Designing a minibinder against an Acacia protease domain

The target is a ubiquitin-like protease family domain-containing protein from Acacia crassicarpa; the sequence may cover just one domain.

Target sequence: MSQTTMEQRQEYISRRLCNVRRKVYLLPFFHSRHWQLVLMCMAEYKVIFLCSTHGEPVPTLVQTINDAMRTFQIDALKNRPSKAKEPKWLRLETRRQPQASNLCGQYIMKHMYDIVTKGNTKLYAKMFQCPAPFSDAELEHIRNLFCQYLYDLILSDQGQ

Starting binder, 71 residues: MEEEFEEFMRKVEEYADKLFEDFFEKLAEKNGVFIIMSKEMRKEFFEHFRDDLKEPLKKRLKRRLERKKKQ

This is the structural model for those sequences.
């Protein structure tokens, strides 16, 4: 990833943190042919990294997130630069997909759905401390939800 | 069946943004969550998920065509 591209991404993330002011920010991230998900919990000032193959986040991603969250403390919260801290990255045993499966996209879709529908940020660490794979039924459910929505939307647009 | 499914799948990409707006962004806003995802990132994400949706979508389209044949 080029230096310019990562600098542009850091600035984009910083602007969203400062301008939108939410409890939690989700950042889907594609790297090494693998979808991953970063969860920035602003009140707890923690980061949860969700990777269904249990890889480590690449250092440039970590630096980008840390710099954006420090910028938020300086620019939006008006903290002095010497007091702006990096967030704590939690080391959780998160959901692991079966070996040699191609499920990473479905895993982060399920995680994103659970996050946007449940909303209790205080319980996220406990919720994501679960290494068992999602069941076939859980993944089928999320696929069916999206399929039904798309099916209904496209057919409605075609004039029934 | 094959031709109708191919046409349906071409339209699926067209509605990817609406899916993310309705399913994710509206629910996220309601619960204090923000998704940092440009339109380009949404397209790339959907392209990878699209293959996972093919069989469930084909099944639904097949049921619809069979209903029409009964009349």
């Amino acid at each position: 990833m080029s230096q310019t591209t990562m600098e542009q991404r850091q600035e984009y993330i910083s602007r969203r943190l400062c301008n939108v002011r939410r409890k939690v920010y989700l950042l889907p991230f594609f790297h090494s042919r693998h979808w991953q998900l970063v969860l920035m919990c602003m009140a707890e000032y923690k980061v949860i990294f969700l990777c269904s193959t249990h890889g480590e986040p690449v250092p440039t991603l970590v630096q980008t997130i840390n710099d954006a969250m420090r910028t938020f403390q300086i620019d939006a919260l008006k903290n002095r630069p010497s007091k702006a801290k990096e967030p704590k990255w939690l080391r959780l045993e998160t959901r692991r997909q079966p070996q040699a499966s191609n499920l990473c996209g479905q895993y982060i879709m399920k995680h994103m759905y659970d996050i946007v529908t449940k909303g209790n940020t205080k319980l996220y660490a406990k919720m994501f401390q679960c290494p068992a794979p999602f069941s076939d039924a859980e993944l089928e459910h999320i696929r069916n939800l999206f399929c039904q929505y798309l099916y209904d939307l496209i057919l409605s647009d075609q004039g029934q | 069946m094959e031709e109708e499914f191919e046409e349906f799948m071409r339209k699926v990409e067209e509605y990817a943004d609406k899916l993310f707006e309705d399913f994710f962004e509206k629910l996220a806003e309601k619960n204090g969550v923000f998704i940092i995802m440009s339109k380009e990132m949404r397209k790339e994400f959907f392209e990878h998920f699209r293959d996972d949706l093919k069989e469930p979508l084909k099944k639904r389209l097949k049921r619809r065509l069979e209903r029409k044949k009964k009349q």

The target's site comprises a strand edge around V24 and L26, a patch around F30 and W35, and helices bearing M109, V116, F146 and Y151. The binder meets it with two helices joined by a short strand and loops. Nothing here is measured: all structures and effects come from a prediction model. Each mutant is compared with the baseline, the best design so far.

1. Do the swaps I35->Y and F45->H make this a weaker binder? Result: Yes, predicted to be much weaker. In the binder's strand, position 35 leaves target L26 and M112 for R16, V20, R22 and Y25, suggesting that the strand slips. In the second helix, H45 keeps target W35 but loses the nonpolar I108 and M109. Either change could be costly.

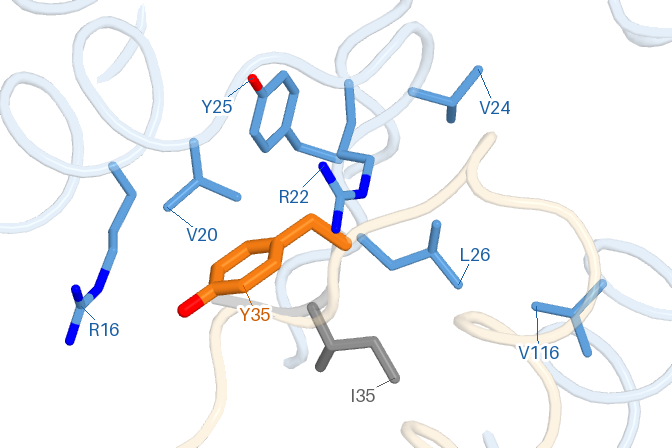
I35->Y near target R16, Y25 and L26, with the old side chain gray, the new one orange and target residues blue. Only one of the repeated predictions is pictured each time, with dashes for its possible hydrogen bonds; the description keeps to bonds found in a majority of the models.

2. Which direction does binding move with D52->L and L53->F? Result: Nowhere; the prediction stays flat. Binder L52 still touches target Q106 without the hydrogen bond, while F53 trades target R143 and C147 for F146 and L150. That bond may be dispensable, or the new packing may offset its loss.

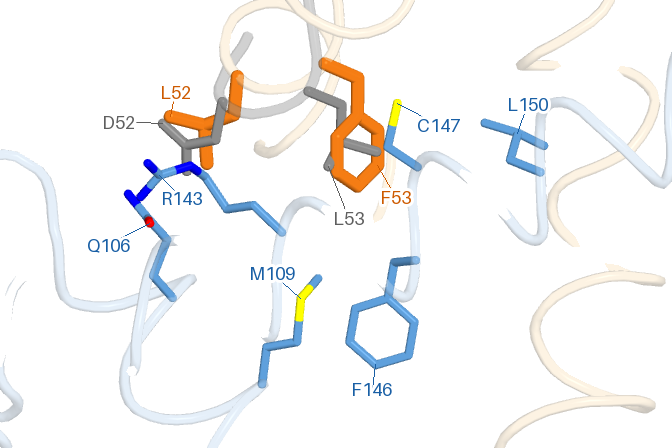
D52->L and L53->F near target Q106, F146 and L150.

3. Up, down or flat: how do L19->E and A28->V affect binding? Result: Sharply down, by prediction. Binder L19, in the first helix, lies against target F146, Y149 and L150; glutamate abandons them for L153. A charge probably suits this oily patch poorly, though V28, still touching target V116, may share the blame.

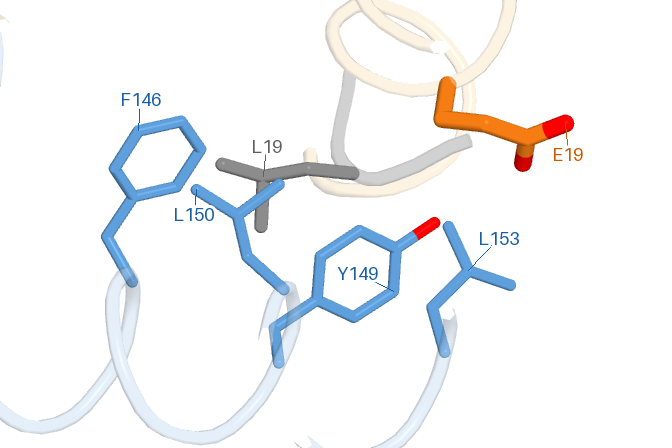
L19->E near target F146, Y149, L150 and L153.

4. Say we engineer in F8->L and D22->N. Gain, loss or no real change? Result: No real change is predicted. Leucine preserves the first helix's contact with target Y151 and I154, so a ring seems optional at binder position 8. N22 stays against target Y149 but loses its hydrogen bond.

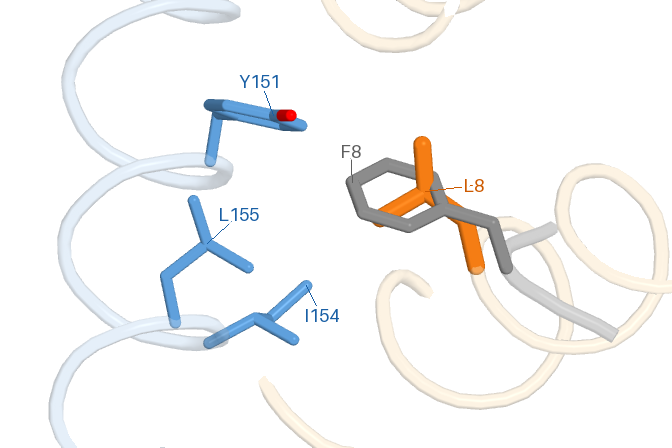
F8->L near target Y151 and I154.

5. Is the mutant with Y15->F and F49->Y a weaker binder? Result: Not weaker, just equivalent in the model. Binder F15 loses the hydrogen bond to target D157 but retains its packing. Y49 keeps target Q106, M109 and F146 and adds G105. The rings appear to matter more than the hydroxyls.

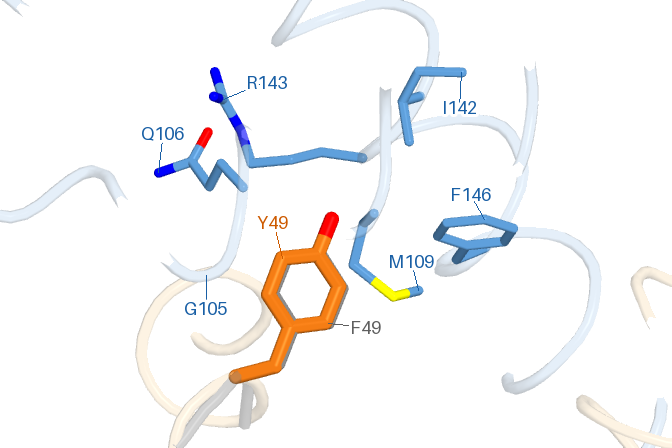
F49->Y near target G105, Q106, M109 and F146.

6. Which way does binding go with V12->A and V33->I? Result: Neither way; computed binding holds level. Binder position 12 shifts from target I154 to L150, while I33 in the strand keeps target V24 and I115 but loses L26. Both remain nonpolar, which may explain the tolerance.

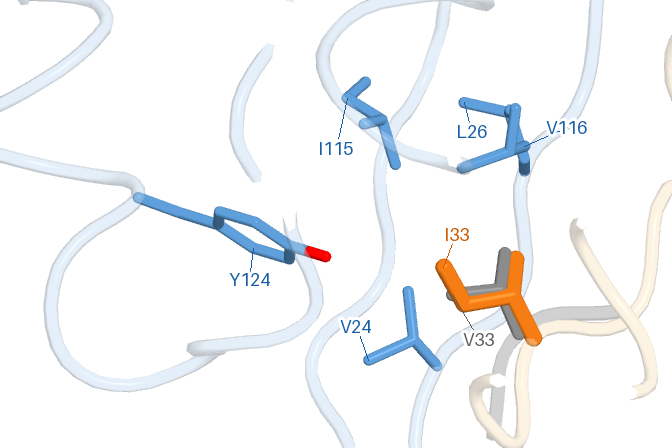
V33->I near target V24, L26 and I115.

7. Do L19->A and F23->L send binding up, down or leave it flat? Result: Up, the model predicts, and this mutant becomes the baseline. Binder A19 still reaches target F146, Y149 and L150. L23 keeps target L145, F146 and Y149, giving up Y113. Smaller nonpolar side chains may let the first helix settle more comfortably, but neither swap is tested alone.

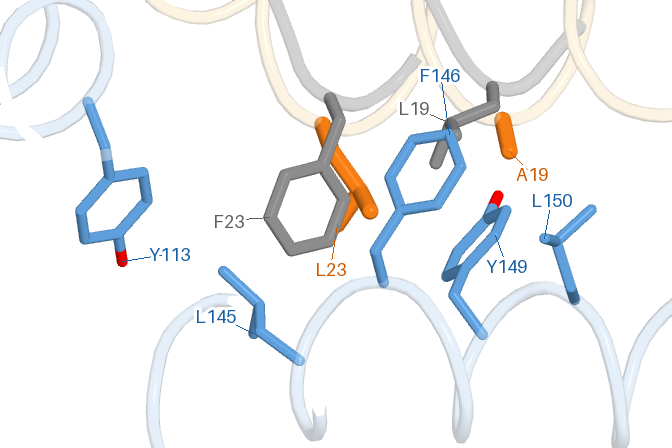
L19->A and F23->L near target Y113, F146, Y149 and L150.

8. Suppose we introduce D22->N and R60->L. Gain, loss or no real change? Result: No real change in predicted binding. In the binder's second helix, position 60 exchanges hydrogen bonds to target N144 and Q148 for packing against C147, Q148 and Y151. N22 again loses its bond to target Y149. Gains and losses may cancel.

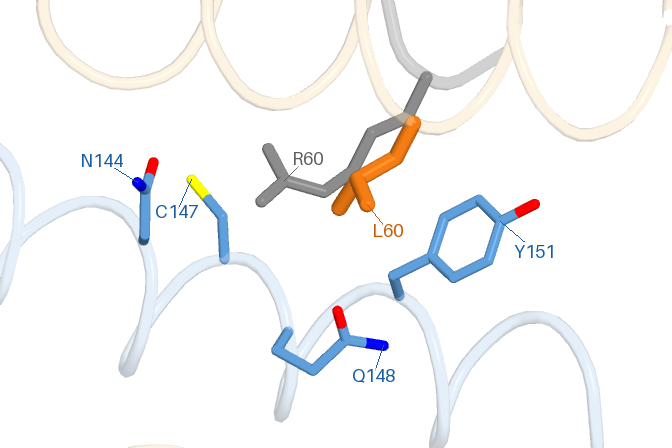
R60->L near target N144, C147, Q148 and Y151.

9. Do F20->M and F45->A weaken the binder? Result: Yes, weaker binding is predicted. Binder M20 engages target M109 and F146 where phenylalanine only grazes the surface, but A45 loses target G105, I108 and M109, keeping only W35. As with histidine earlier, the lost contacts suggest that position 45 needs nonpolar bulk.

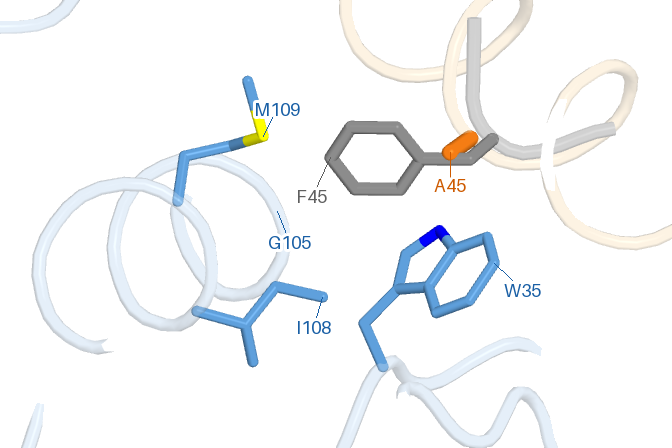
F45->A near target W35, G105, I108 and M109.

10. Where does binding move with E40->A and R60->L? Result: Upward in the prediction, so both swaps enter the baseline. Binder L60 again rests on target C147, Q148 and Y151, and binder K59 gains a salt bridge to target E140. Position 40 has no steady target contact before or after. Unlike mutant 8, this one keeps binder D22 and carries A40; either difference could matter.

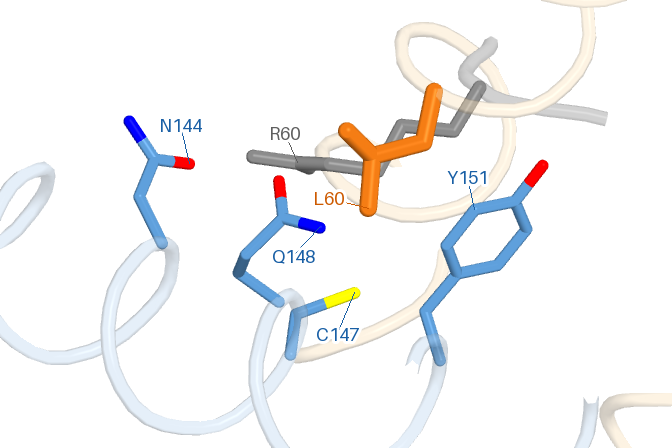
R60->L beside target C147, Q148 and Y151.

11. Up, down or flat for F8->K with D52->E? Result: Predicted binding goes down. Binder K8 keeps target I154 but loses Y151 and L155, whereas E52 still hydrogen bonds to target Q106. Since leucine is tolerated at position 8, the charge is a plausible culprit.

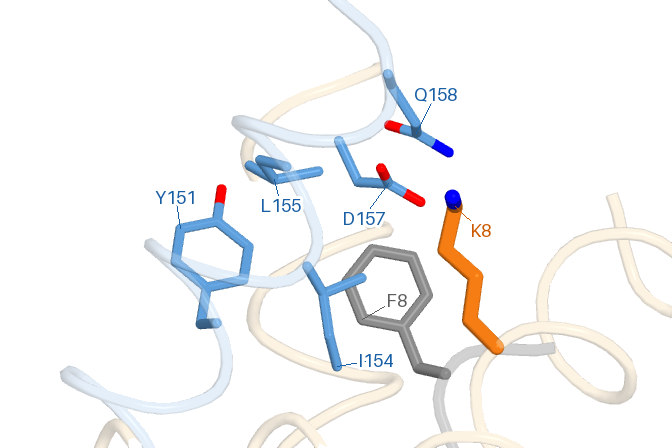
F8->K near target Y151, I154 and L155.

12. Say we build in N31->R and L53->W. Does binding gain, lose or hold? Result: A predicted loss. Binder R31, ending the first helix, keeps the hydrogen bond to target V116's backbone and adds one to T117's. W53 adds target M109, yet binder E44, F45 and F49 each lose a contact. Tryptophan may crowd a space that accepts phenylalanine.

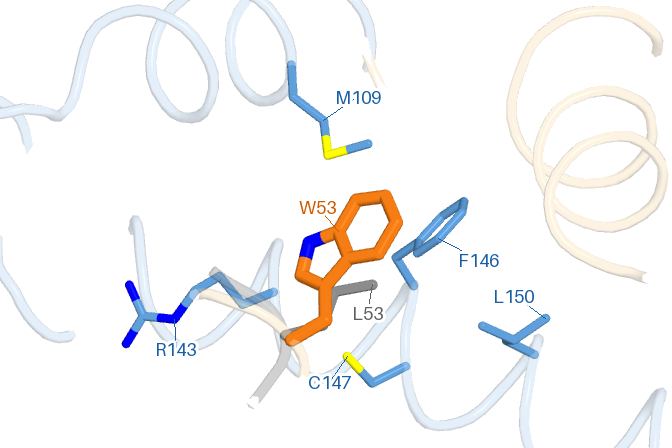
L53->W near target M109, F146 and C147.

13. Would F24->V and L60->N give a weaker binder? Result: Yes, weaker according to the model. Binder F24 spans target M109, M112, Y113 and F146, while valine reaches only V116. N60 retains target Y151 but loses C147 and Q148. Both swaps remove nonpolar packing, and either could account for the drop.

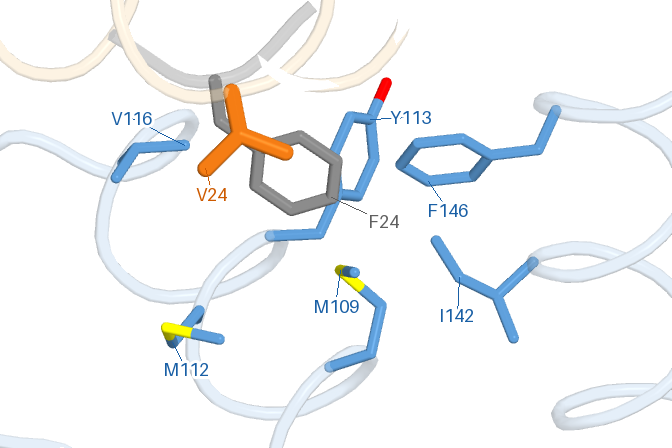
F24->V near target M109, M112, Y113, V116 and F146.

14. Which direction does binding take with F8->R and F34->D? Result: Downward, as modelled. Binder R8 hydrogen bonds to target Q158 but loses Y151 and L155. D34 preserves the strand's backbone pairing and forms a salt bridge with target R16. These polar links apparently fail to make up for the missing rings.

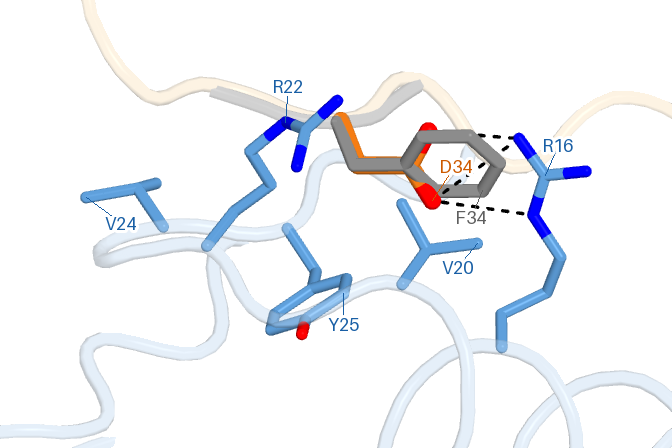
F34->D near target R16, V20, R22 and Y25.

15. How do A19->S and D52->E affect binding: up, down or flat? Result: Down, in the prediction. Binder S19 loses target Y149 and brings a hydroxyl to F146 and L150, which probably prefer a nonpolar neighbor. E52 adds a hydrogen bond to target Q106's backbone, but it appears in two losing mutants and cannot be cleared.

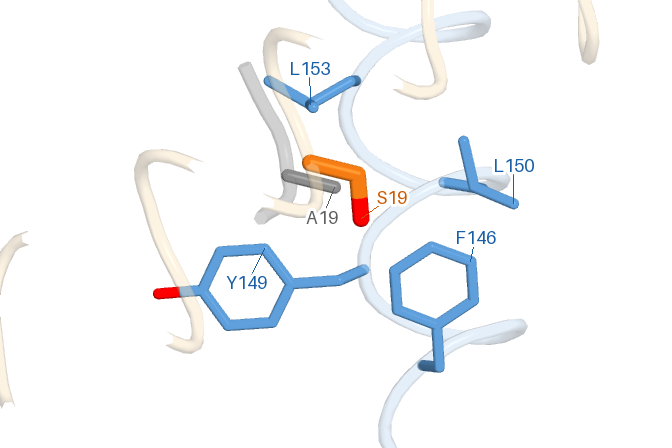
A19->S near target F146, Y149 and L150.

16. Suppose the binder carries F8->R and A28->G. Gain, loss or no real change? Result: A loss is computed. Binder R8 only brushes target I154, L155 and Q158, and G28 all but lets go of target V116. Glycine may also loosen the helix, so both swaps are suspect.

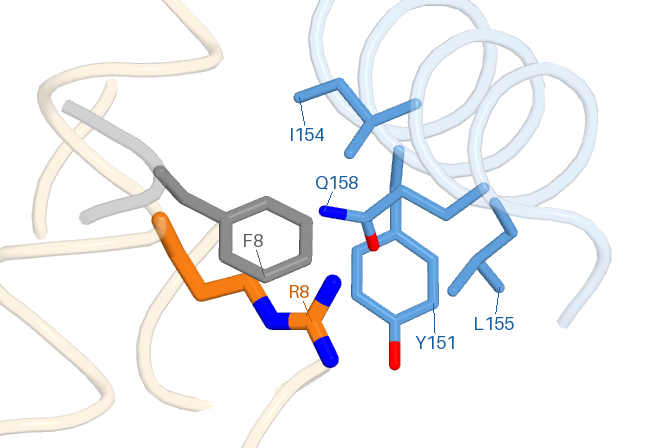
F8->R near target Y151, I154, L155 and Q158.

17. Is binding weaker with S38->A and L60->I? Result: Yes, it is predicted to be weaker. Binder position 38, in a loop, skims target Y12 either way. I60 keeps target C147 and Y151 but loses Q148. Isoleucine's branching near the backbone may suit this helix less well, though such small contact changes leave the cause uncertain.

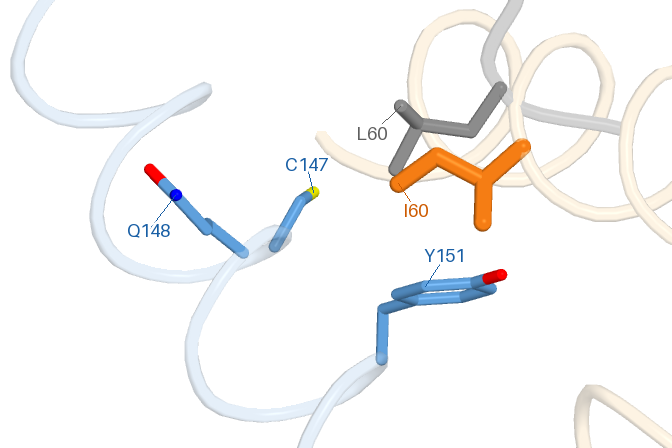
L60->I near target C147, Q148 and Y151.

18. Which way do L57->A and R64->K move binding? Result: Upward, by prediction, making this the baseline. In the binder's second helix, A57 nearly withdraws from target C147, and K64 settles against target Y151, which arginine only grazes. Binder F8 gains target C147 and L150 while leaving L155. Trimming position 57 may make room for that ring, although the swaps are not separated.

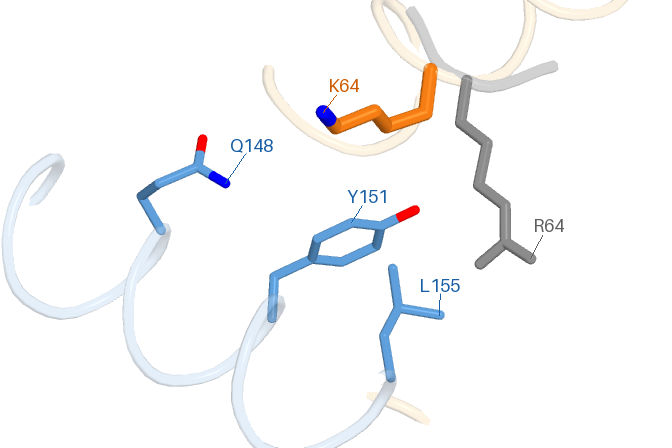
R64->K near target Q148, Y151 and L155.

19. Up, down or flat with E44->V and H48->Y? Result: Flat, the model says. In the binder's second helix, V44 keeps target F30 and W35. Y48 leaves target F30, packs against W35 and G105, and hydrogen bonds to N102 instead of W35. The exchange seems roughly even, and the baseline stays.

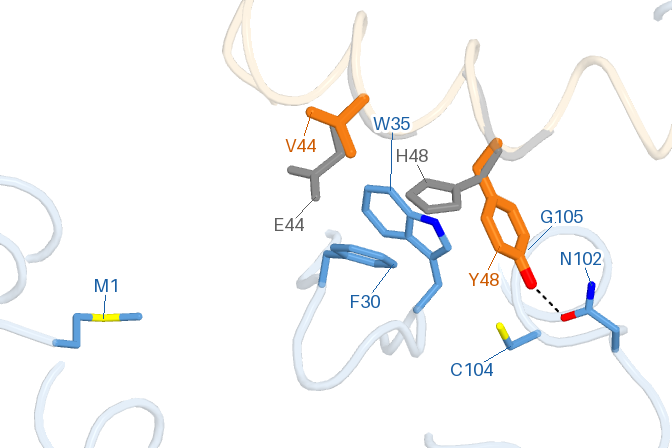
E44->V and H48->Y near target F30, W35, N102 and G105.

The best design is mutant 18, carrying L19->A, F23->L, E40->A, L57->A, R60->L and R64->K. It is predicted to bind much better than the start, with a confidently modelled interface.

Final sequence: MEEEFEEFMRKVEEYADKAFEDLFEKLAEKNGVFIIMSKAMRKEFFEHFRDDLKEPAKKLLKRKLERKKKQ

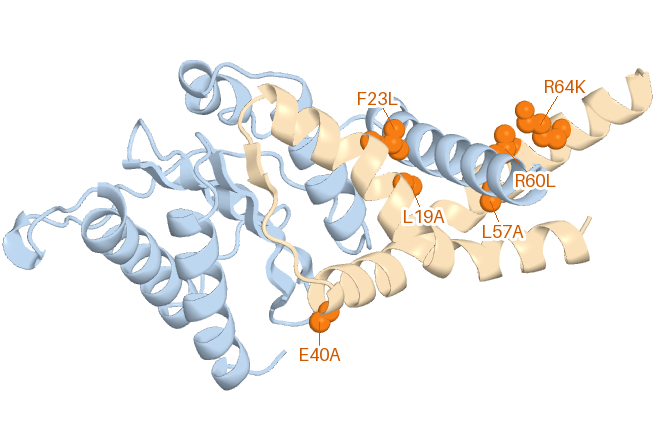
The final complex, with the target pale blue, the binder pale orange and side chains that differ from the start as orange spheres.

What does this target want? Because the swaps come in pairs, each preference is an inference, but the predictions favor nonpolar side chains sized to their sites. On the binder's first helix, that means phenylalanine or leucine at 8 against target Y151 and I154, and an aromatic ring at 15 against target L153 and I154. Alanine at 19 together with leucine at 23 suits target F146 and Y149, while the binder's large F24 covers target M109, M112 and Y113.

The predictions also favor keeping the binder's strand paired with target V24 and L26, with F34 and I35 in place. On the second helix, they favor F45 against target W35, I108 and M109, an aromatic at 49, and leucine at 60 against target C147, Q148 and Y151, with A57 and K64 nearby.

The changes to avoid, by these predictions, are charges at binder position 8, polar side chains at 19, shrinking 24 or 45, and probably tryptophan at 53. Extra hydrogen bonds or salt bridges do not appear to compensate for lost nonpolar packing.